# Replacements at an antibody interface with a DUF1904 protein

The target was a DUF1904 family protein from a Chloroflexota bacterium.

Target sequence: MIFVDYLGSADRLAQVREVVKREVAASLRVPAQQVAVRRVVTEDGGDEIELWIELSTDEQLYRLGRQLAQRISAGLRPEGSGPNVWVMYRVVPLSHAFLNGDPRGRGTASLE

Starting antibody Fv, each chain numbered sequentially: VH: QVQLVQSGAEVKKPGASVKVSCKASGYTSTERTIHWVRQAPGQGLEYMGWIQPLEGYTNYAQKFQGRVTMTRDTSISTVYMEVRRLRSDDTAVYYCATEGFGLDVWGQGTLVTVSS VL: DIVMTQSPSSLSASVGDRVTITCRASQNIFDELHWYQHEPGKAPKLLIYAADKLEGGVTSRFSGSGSGTDFTLTISTLQPEDFATYYCLQDYEQLFTFGGGTKVDIK

A model of the two together, with the target as the first chain:
């Protein structure tokens, strides 16, 4: 599971989720079901779109960061129109993320 | 510093299967997606698909859906590509390559010859 | 699938010539296009990545340009060792697509 935090208006959540799930899944080579987009409510709420996207390595950030941000912005701002889109990254190594006590990625492998 | 070493050449009859291995060495990261590409005699490069070795997710080009299976053994940093129900037009050199910007590190190639 | 249309399919040129090869993508792929040199009996070799960036160890006779749908590989001064087939590759989608290739023959 790859987590994405969306800070922005509730009425854009469905659009943001669709675009972000598609583009993140494509770039990180995972099924779309492995991308969870969650809205984070803040006191000062703005009209901009702010996204925090989990990556697993500094290599992913270096190689993919710019192009993923570009794809997401294009999807959310067709023809350059719409609110500003901020894309930021958090790098969380797979060995530092746990599902029910197991490191992420270990529970999906076939033993055969 | 990454090296990809593939298994040796194979000769097969039509209807058989072939399984080519691709072992990564000389690099500590084993998390990069591995892509497979082939080239038949006199033809261009043909993209086949990829395997993400850490979690085992795969994606195959439409032409190969149902005939190709990619698997991995992370304990030995190795991925496998299997083509079933071989035909004479599956005769080709098969390459594995690491995903970078495009395909940056390539294996040496494995010749698979399908003849009756 | 994204179709990569590469042209010409072959060309003949003399040592010292400026050679230009093009690829056109069926949709916007931004700068996610890469150029390869392929000689028979060897693995393909990455020359240019991200449309215009020279891969380390590759001679500066090679250059790339373009974005969006139209891309160009240029060999400024053709040398005998440049006799090969050249391919473009898109990695914008999950499933990559090669161009049809351009065989460069030395006159």
């Amino acid at each position: 599971m790859i987590f994405v935090d969306y800070l922005g208006s509730a009425d854009r959540l469905a659009q943001v989720r669709e675009v972000v799930k598609r583009e993140v899944a494509a770039s990180l080579r995972v099924p779309a079901q492995q991308v969870a987009v969650r809205r984070v409510v803040t006191e000062d709420g703005g009209d901009e779109i702010e996204l925090w996207i989990e990556l697993s390595t500094d290599e992913q950030l270096y190689r993919l960061g710019r192009q993923l941000a570009q794809r997401i912005s294009a999807g959310l701002r067709p023809e350059g129109s719409g609110p500003n889109v901020w894309v930021m990254y958090r790098v969380v190594p797979l060995s530092h993320a746990f599902l029910n006590g197991d490191p992420r990625g270990r529970g999906t492998a076939s033993l055969e | 510093q990454v090296q990809l070493v593939q298994s040796g050449a194979e000769v097969k009859k039509p209807g058989a299967s072939v399984k080519v291995s691709c072992k990564a060495s000389g690099y500590t990261s084993t998390e990069r997606t591995i892509h497979w590409v082939r080239q038949a005699p006199g033809q261009g490069l043909e993209y086949m698909g990829w395997i993400q070795p850490l979690e085992g997710y795969t994606n195959y080009a439409q032409k190969f859906q149902g005939r190709v299976t990619m698997t991995r053994d992370t304990s030995i940093s190795t991925v496998y590509m299997e083509v079933r129900r071989l035909r004479s037009d599956d005769t080709a050199v098969y390459y594995c390559a690491t995903e970078g910007f495009g395909l940056d590190v390539w294996g040496q190639g494995t010749l698979v010859t399908v003849s009756s | 699938d994204i179709v990569m249309t590469q042209s010409p399919s072959s060309l003949s040129a003399s040592v010292g010539d400026r050679v230009t090869i093009t690829c056109r993508a069926s949709q916007n792929i931004f700068d996610e296009l890469h150029w390869y040199q392929h000689e028979p009996g060897k693995a393909p070799k990455l020359l240019i990545y991200a449309a215009d960036k020279l891969e380390g160890g590759v001679t500066s006779r090679f250059s790339g340009s373009g974005s969006g749908t139209d891309f160009t590989l240029t060999i400024s001064t053709l040398q005998p060792e440049d006799f090969a087939t050249y391919y473009c590759l898109q990695d914008y989608e999950q499933l990559f697509t090669f161009g049809g290739g351009t065989k460069v023959d030395i006159k």

All structures and binding outcomes described here were predicted computationally, not measured.

## CDR-H1 and the loop around target Arg29

The first variant combined heavy-chain S29K in CDR-H1 with light-chain F96L in CDR-L3. Ser29 had no steady contact, while Phe96 lay against target Arg29. According to the prediction, this variant bound better than the starting design, and it became the running best. Lys29 only grazed target Ala109, and Leu96 target Arg29. The antibody shifted, however: heavy-chain Thr33 met target Arg29, and heavy-chain Tyr57 hydrogen-bonded to target Gln34. That repositioning may explain the gain.

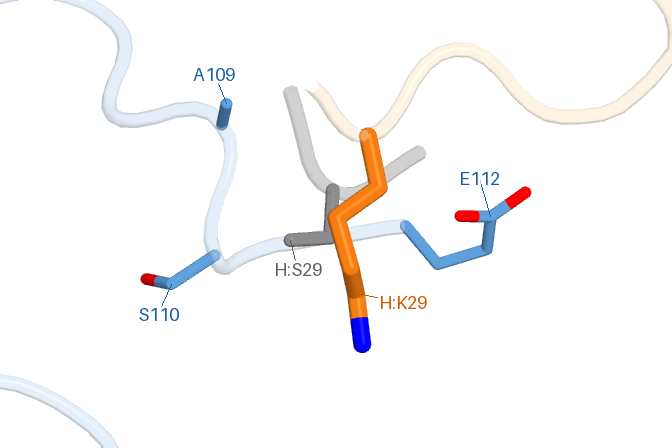
Heavy-chain S29K near target Ala109, Ser110 and Glu112, with the old side chain gray, the new one orange and target residues blue. The close-ups each come from a single predicted structure, whose polar contacts are dashed; the discussion ignores those that don't recur across predictions.

Heavy-chain Q52E and Y57S altered CDR-H2, where Gln52 touched target Arg29 and Tyr57 covered target Val30, Pro31 and Gln34. Judged against the running best, the pair greatly diminished predicted binding. Glu52 hardly reached Arg29, despite their opposite charges. Ser57 kept the Gln34 hydrogen bond but packed only against Pro31, suggesting that this patch needed a broader side chain.

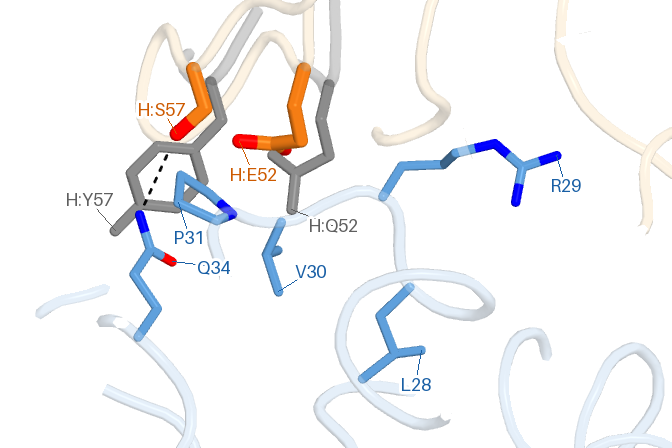
Heavy-chain Y57S and Q52E with target Arg29, Val30, Pro31 and Gln34.

Heavy-chain E99N and light-chain D91N neutralized two acids. Both had formed salt bridges with target Arg29, and Glu99 another with target Arg63. The modelled change impaired binding. The asparagines offered only hydrogen bonds, plausibly leaving the arginines' charge poorly balanced.

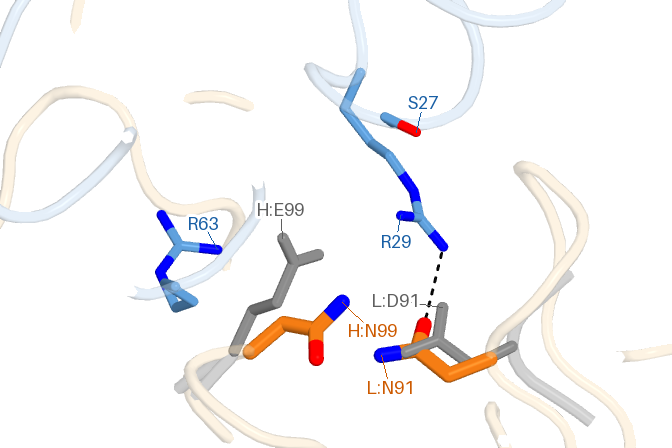
Heavy-chain E99N and light-chain D91N with target Arg29 and Arg63.

Next came heavy-chain E31F and light-chain Q94K. Glu31 touched target Ala109 and Ser110, while Gln94 rested on target Ala26 and hydrogen-bonded to the backbone of target Ala25 and Val30. Predicted binding afterwards was about unchanged, and the running best stayed. Phe31 found target Thr108, and Lys94 kept Ala26 but lost those two bonds. Either the lost bonds mattered little or new packing offset them.

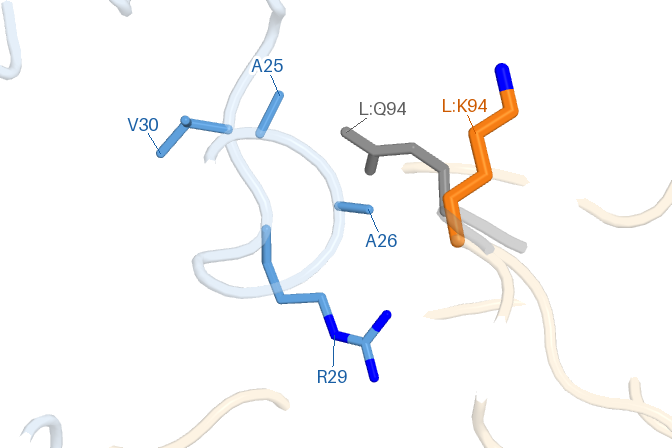
Light-chain Q94K with target Ala25, Ala26, Arg29 and Val30.

Heavy-chain E99M replaced the acid bridging target Arg29 and Arg63, alongside light-chain F30Y at a ring touching target Ala74. According to the prediction, the variant bound worse than the running best. Met99 merely brushed the arginines, and Tyr30 loosened from Ala74. Methionine has roughly glutamate's reach without its charge, so the missing salt bridges were a likely cause.

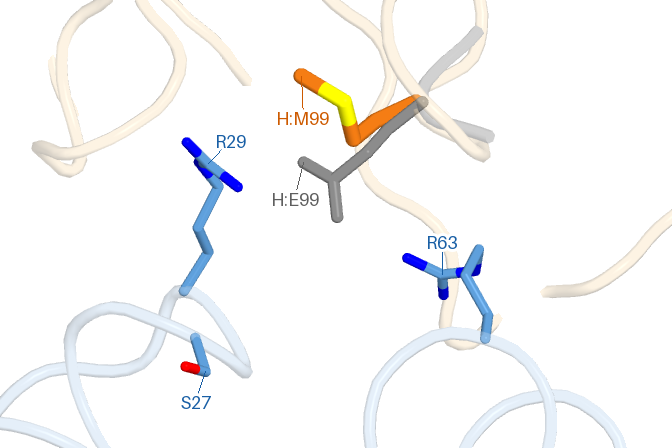
Heavy-chain E99M with target Ser27, Arg29 and Arg63.

## The heavy-chain loops and their light-chain neighbors

Heavy-chain K29F and T30H changed adjacent residues that only skimmed target Ala109. Judged against the running best, they lowered computed binding. His30 reached target Leu111, but Phe29 found no stable partner, and heavy-chain Glu99 and light-chain Gln94 each lost a contact with target Arg29. Bulk at the rim may have disturbed the center.

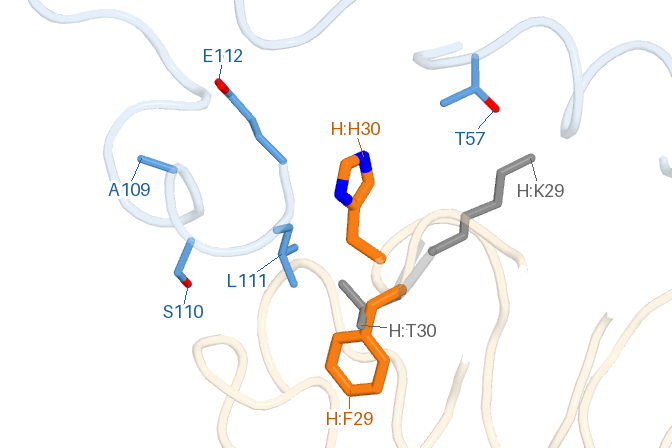
Heavy-chain T30H and K29F near target Ala109, Ser110 and Leu111.

Heavy-chain F101R removed the CDR-H3 ring that lay on target Tyr62 and Arg63, while light-chain L96F reversed the earlier replacement at the fringe of target Arg29. The pair was predicted to impair binding severely. Phe96 regained its packing, but Arg101 left Tyr62 and scarcely met Arg63. Exchanging an aromatic face for a positive charge beside an arginine probably contributed.

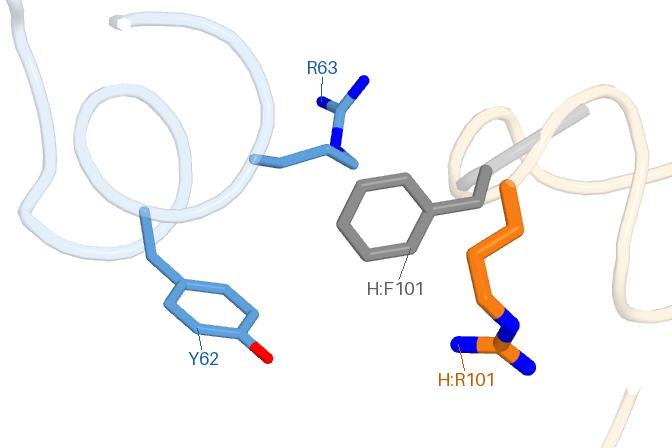
Heavy-chain F101R with target Tyr62 and Arg63.

Heavy-chain K29S gave up the slight contact with target Ala109, and heavy-chain E55N replaced an acid paired with target Arg104. Binding was reduced in the model. Asn55 made only glancing contacts, and the antibody moved, loosening heavy-chain Gln52 and Glu99 from target Arg29. Either replacement could have caused that movement.

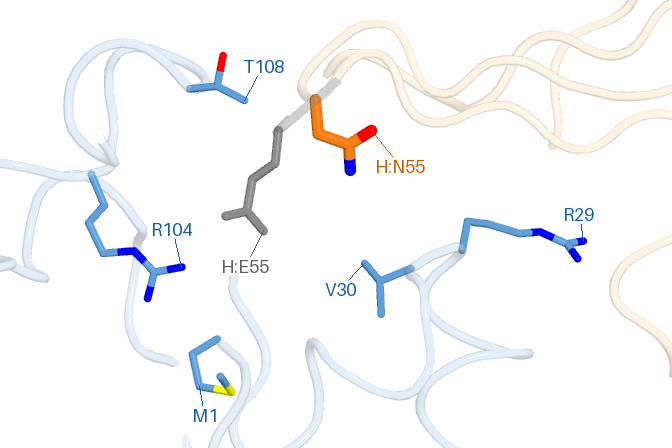
Heavy-chain E55N with target Arg29, Val30, Arg104 and Thr108.

Heavy-chain T33R came with light-chain E32Q. Thr33 sat against target Arg29, while Glu32 touched target Gln67 and formed a salt bridge with target Arg71. According to the prediction, the variant bound far worse than the running best. The complex could not be placed reliably, so no new contacts could be read. A long cation beside Arg29 might have brought both crowding and repulsion.

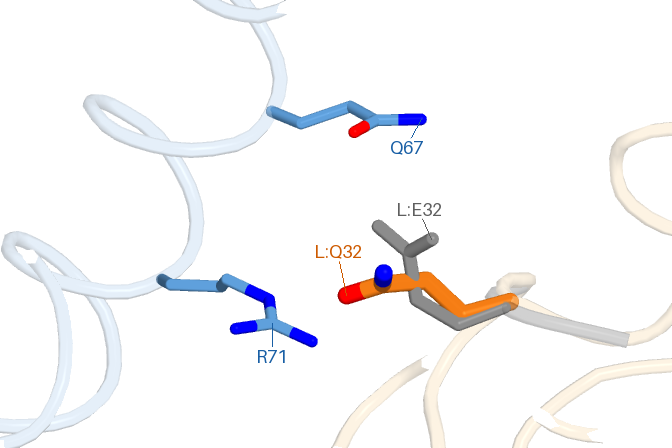
Light-chain E32Q with target Gln67 and Arg71, the variant laid onto the earlier design's pose.

Heavy-chain T33E put the opposite charge at that Arg29 contact, together with light-chain E93Q, where the old residue made a backbone hydrogen bond to the same target arginine. Judged against the running best, the pair diminished predicted binding. Both contacts survived, but Glu33 formed no salt bridge, and heavy-chain Glu99 lost its bridge to target Arg63. Position 33 seemed to suit a small, neutral residue.

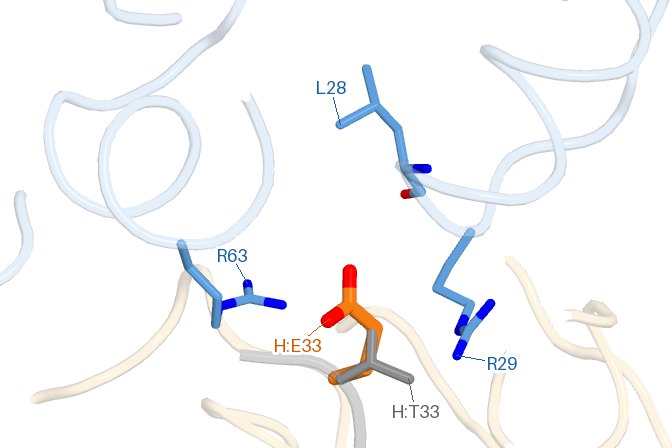
Heavy-chain T33E with target Leu28, Arg29 and Arg63.

## The patch at target Pro31 and the helix bearing Arg71

Heavy-chain Y57F removed the hydroxyl from the ring covering target Val30, Pro31 and Gln34, and light-chain E32L replaced the acid that met target Gln67 and Arg71. The pair improved modelled binding and became the running best. Phe57 lost the Gln34 hydrogen bond but kept all its packing, while Leu32 lay against both Gln67 and Arg71. Exposed polar bonds compete with water, so nonpolar contact with the stems of these long side chains may have been worth more.

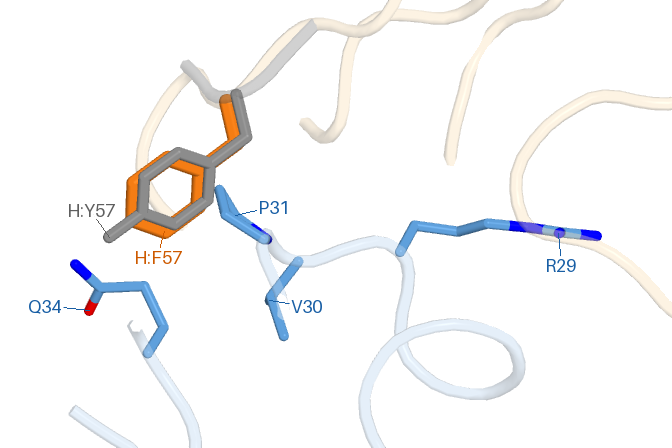
Heavy-chain Y57F with target Val30, Pro31 and Gln34.

Heavy-chain F57Y restored the hydroxyl over that patch, while light-chain D91W replaced an acid paired with target Arg29. Predicted binding after these replacements was reduced. Tyr57 no longer reached target Gln34, and Trp91 made a backbone hydrogen bond to target Arg71. The antibody shifted and CDR-H3 lost contacts with target Arg63, perhaps to accommodate the large indole.

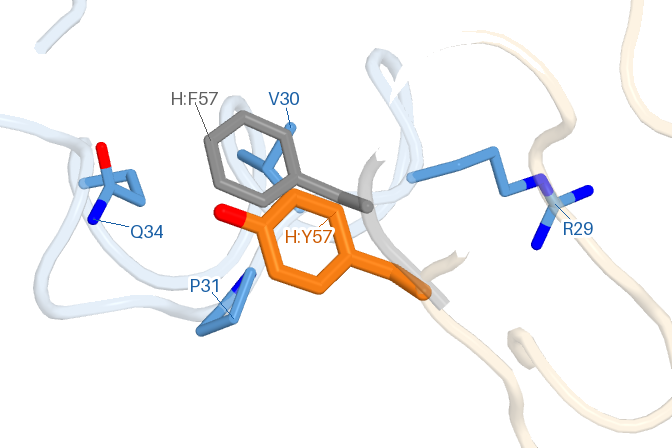
Heavy-chain F57Y with target Val30, Pro31 and Gln34.

Heavy-chain F57L and light-chain L32V shrank the side chains covering, respectively, target Val30, Pro31 and Gln34, and target Gln67 and Arg71. According to the prediction, the variant bound far worse than the running best. Leu57 lost Pro31, Val32 lost Arg71, and the binding position changed. Nonpolar character was apparently insufficient without the right shape and reach.

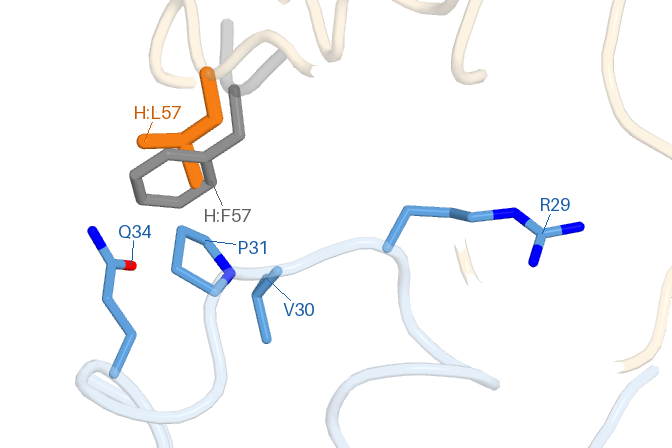
Heavy-chain F57L with target Val30, Pro31 and Gln34.

Heavy-chain G100E was paired with light-chain Y92L. The Gly100 backbone hydrogen-bonded to target Arg63, while Tyr92 lay on target Arg71 and hydrogen-bonded to target Glu23. Judged against the running best, computed binding fell sharply. Glu100 touched Arg63 without a salt bridge, and Leu92 kept only a backbone bond to Arg71. Losing tyrosine's ring and hydroxyl, or adding bulk at the glycine, could each have been responsible.

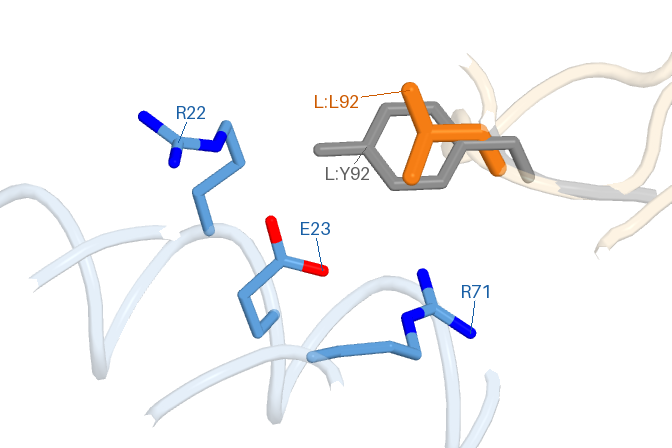
Light-chain Y92L with target Arg22, Glu23 and Arg71.

Heavy-chain F57L was tried again at the target Pro31 patch, now with heavy-chain L54S, where leucine had touched target Leu94. The pair was predicted to impair binding. Both new residues made only faint contacts, and the antibody shifted. Less nonpolar surface on CDR-H2 was the likely reason.

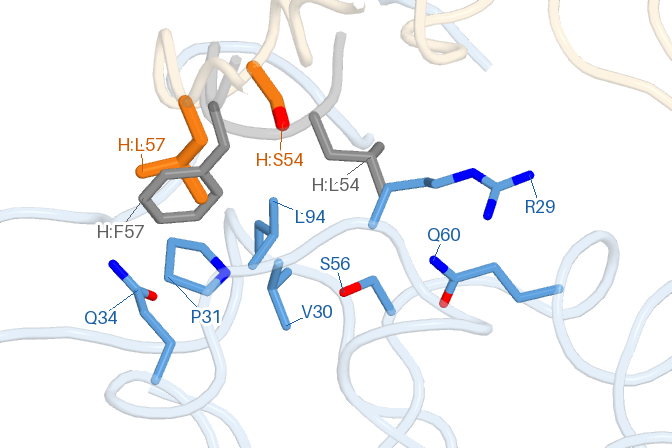
Heavy-chain F57L and L54S with target Val30, Pro31, Gln34 and Leu94.

## Around the target's arginines

Heavy-chain T33R, at the contact with target Arg29, was combined with light-chain Y92R, at the ring meeting target Glu23 and Arg71. Binding was greatly reduced in the prediction, which yielded no dependable arrangement. Both variants containing T33R ended this way, casting suspicion on it, although it was never tested alone.

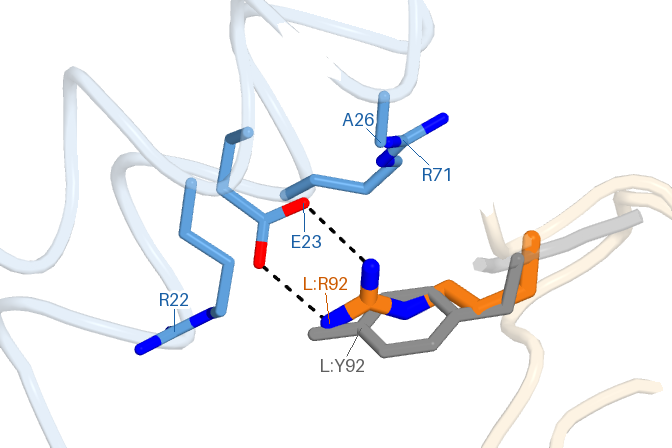
Light-chain Y92R with target Glu23, Ala26 and Arg71.

Heavy-chain G100E, at the backbone bond to target Arg63, was joined by light-chain L96W, where leucine just reached target Arg29. According to the prediction, this variant bound far worse than the running best. Its placement was too uncertain to assign contacts. Both replacements added bulk near the center, where room may have been scarce.

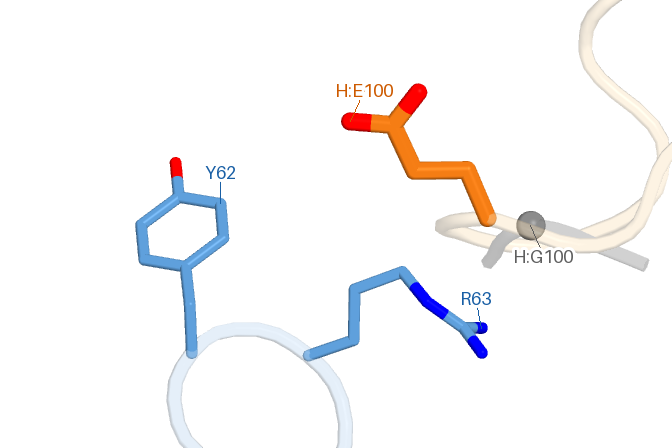
Heavy-chain G100E with target Tyr62 and Arg63.

Heavy-chain Q52R and light-chain D91S changed two partners of target Arg29: a glutamine resting against it and an aspartate forming a salt bridge. Judged against the running best, the pair improved predicted binding and was kept. Arg52 packed against Arg29 despite their like charges, and Ser91 made a backbone hydrogen bond to it. Heavy-chain Glu99 lost target Arg63 but still bridged Arg29. Meanwhile, light-chain Asp31 gained a salt bridge with target Arg66 and a hydrogen bond to target Gln67, and light-chain Phe30 reached target Arg71. These CDR-L1 gains may have outweighed the losses.

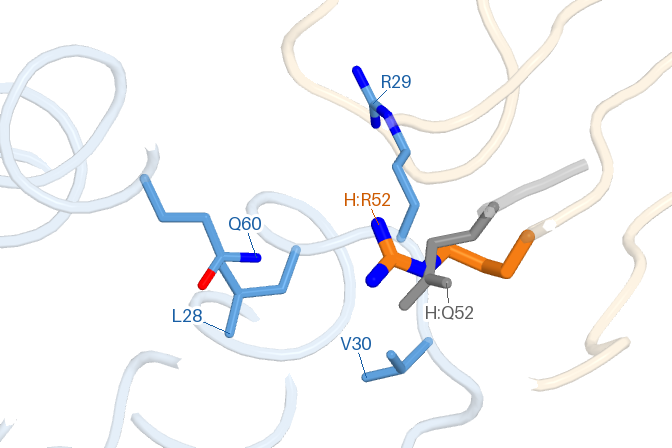
Heavy-chain Q52R with target Leu28, Arg29, Val30 and Gln60.

## What the predictions favor

That last variant was the best overall, with a confidently modelled interface and far better predicted binding than the start. It carried heavy-chain S29K, Q52R and Y57F and light-chain E32L, D91S and F96L. These arrived in pairs, so none can be credited alone.

Final design: VH: QVQLVQSGAEVKKPGASVKVSCKASGYTKTERTIHWVRQAPGQGLEYMGWIRPLEGFTNYAQKFQGRVTMTRDTSISTVYMEVRRLRSDDTAVYYCATEGFGLDVWGQGTLVTVSS VL: DIVMTQSPSSLSASVGDRVTITCRASQNIFDLLHWYQHEPGKAPKLLIYAADKLEGGVTSRFSGSGSGTDFTLTISTLQPEDFATYYCLQSYEQLLTFGGGTKVDIK

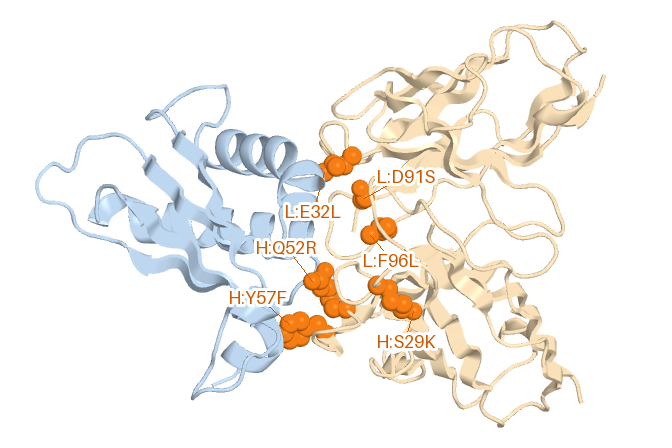
The final complex, with the target pale blue, the antibody pale orange and side chains differing from the start as orange spheres.

The predictions favor enclosing target Arg29 with packing from heavy-chain Thr33, Trp50 and Arg52, backbone hydrogen bonds from CDR-L3, and an acid at heavy-chain 99. A second acid at light-chain 91 was dispensable when serine there accompanied heavy-chain Arg52.

Aromatic rings are favored at heavy-chain 57 over target Val30, Pro31 and Gln34, at heavy-chain 101 against target Tyr62 and Arg63, and at light-chain 92, where tyrosine serves both target Arg71 and Glu23. Light-chain 32 appears to need leucine's nonpolar reach across target Gln67 and Arg71. In the final model, heavy-chain Arg32 and light-chain Asp31 added salt bridges to target Glu59 and Arg66, respectively.

The predictions argue against enlarging heavy-chain Thr33 or Gly100, placing tryptophan at light-chain 91 or 96, neutralizing heavy-chain Glu99, or trading the aromatic rings for smaller or charged residues. Although this surface is rich in arginine, added acids brought no predicted gain, and close fit appeared to matter more than overall charge.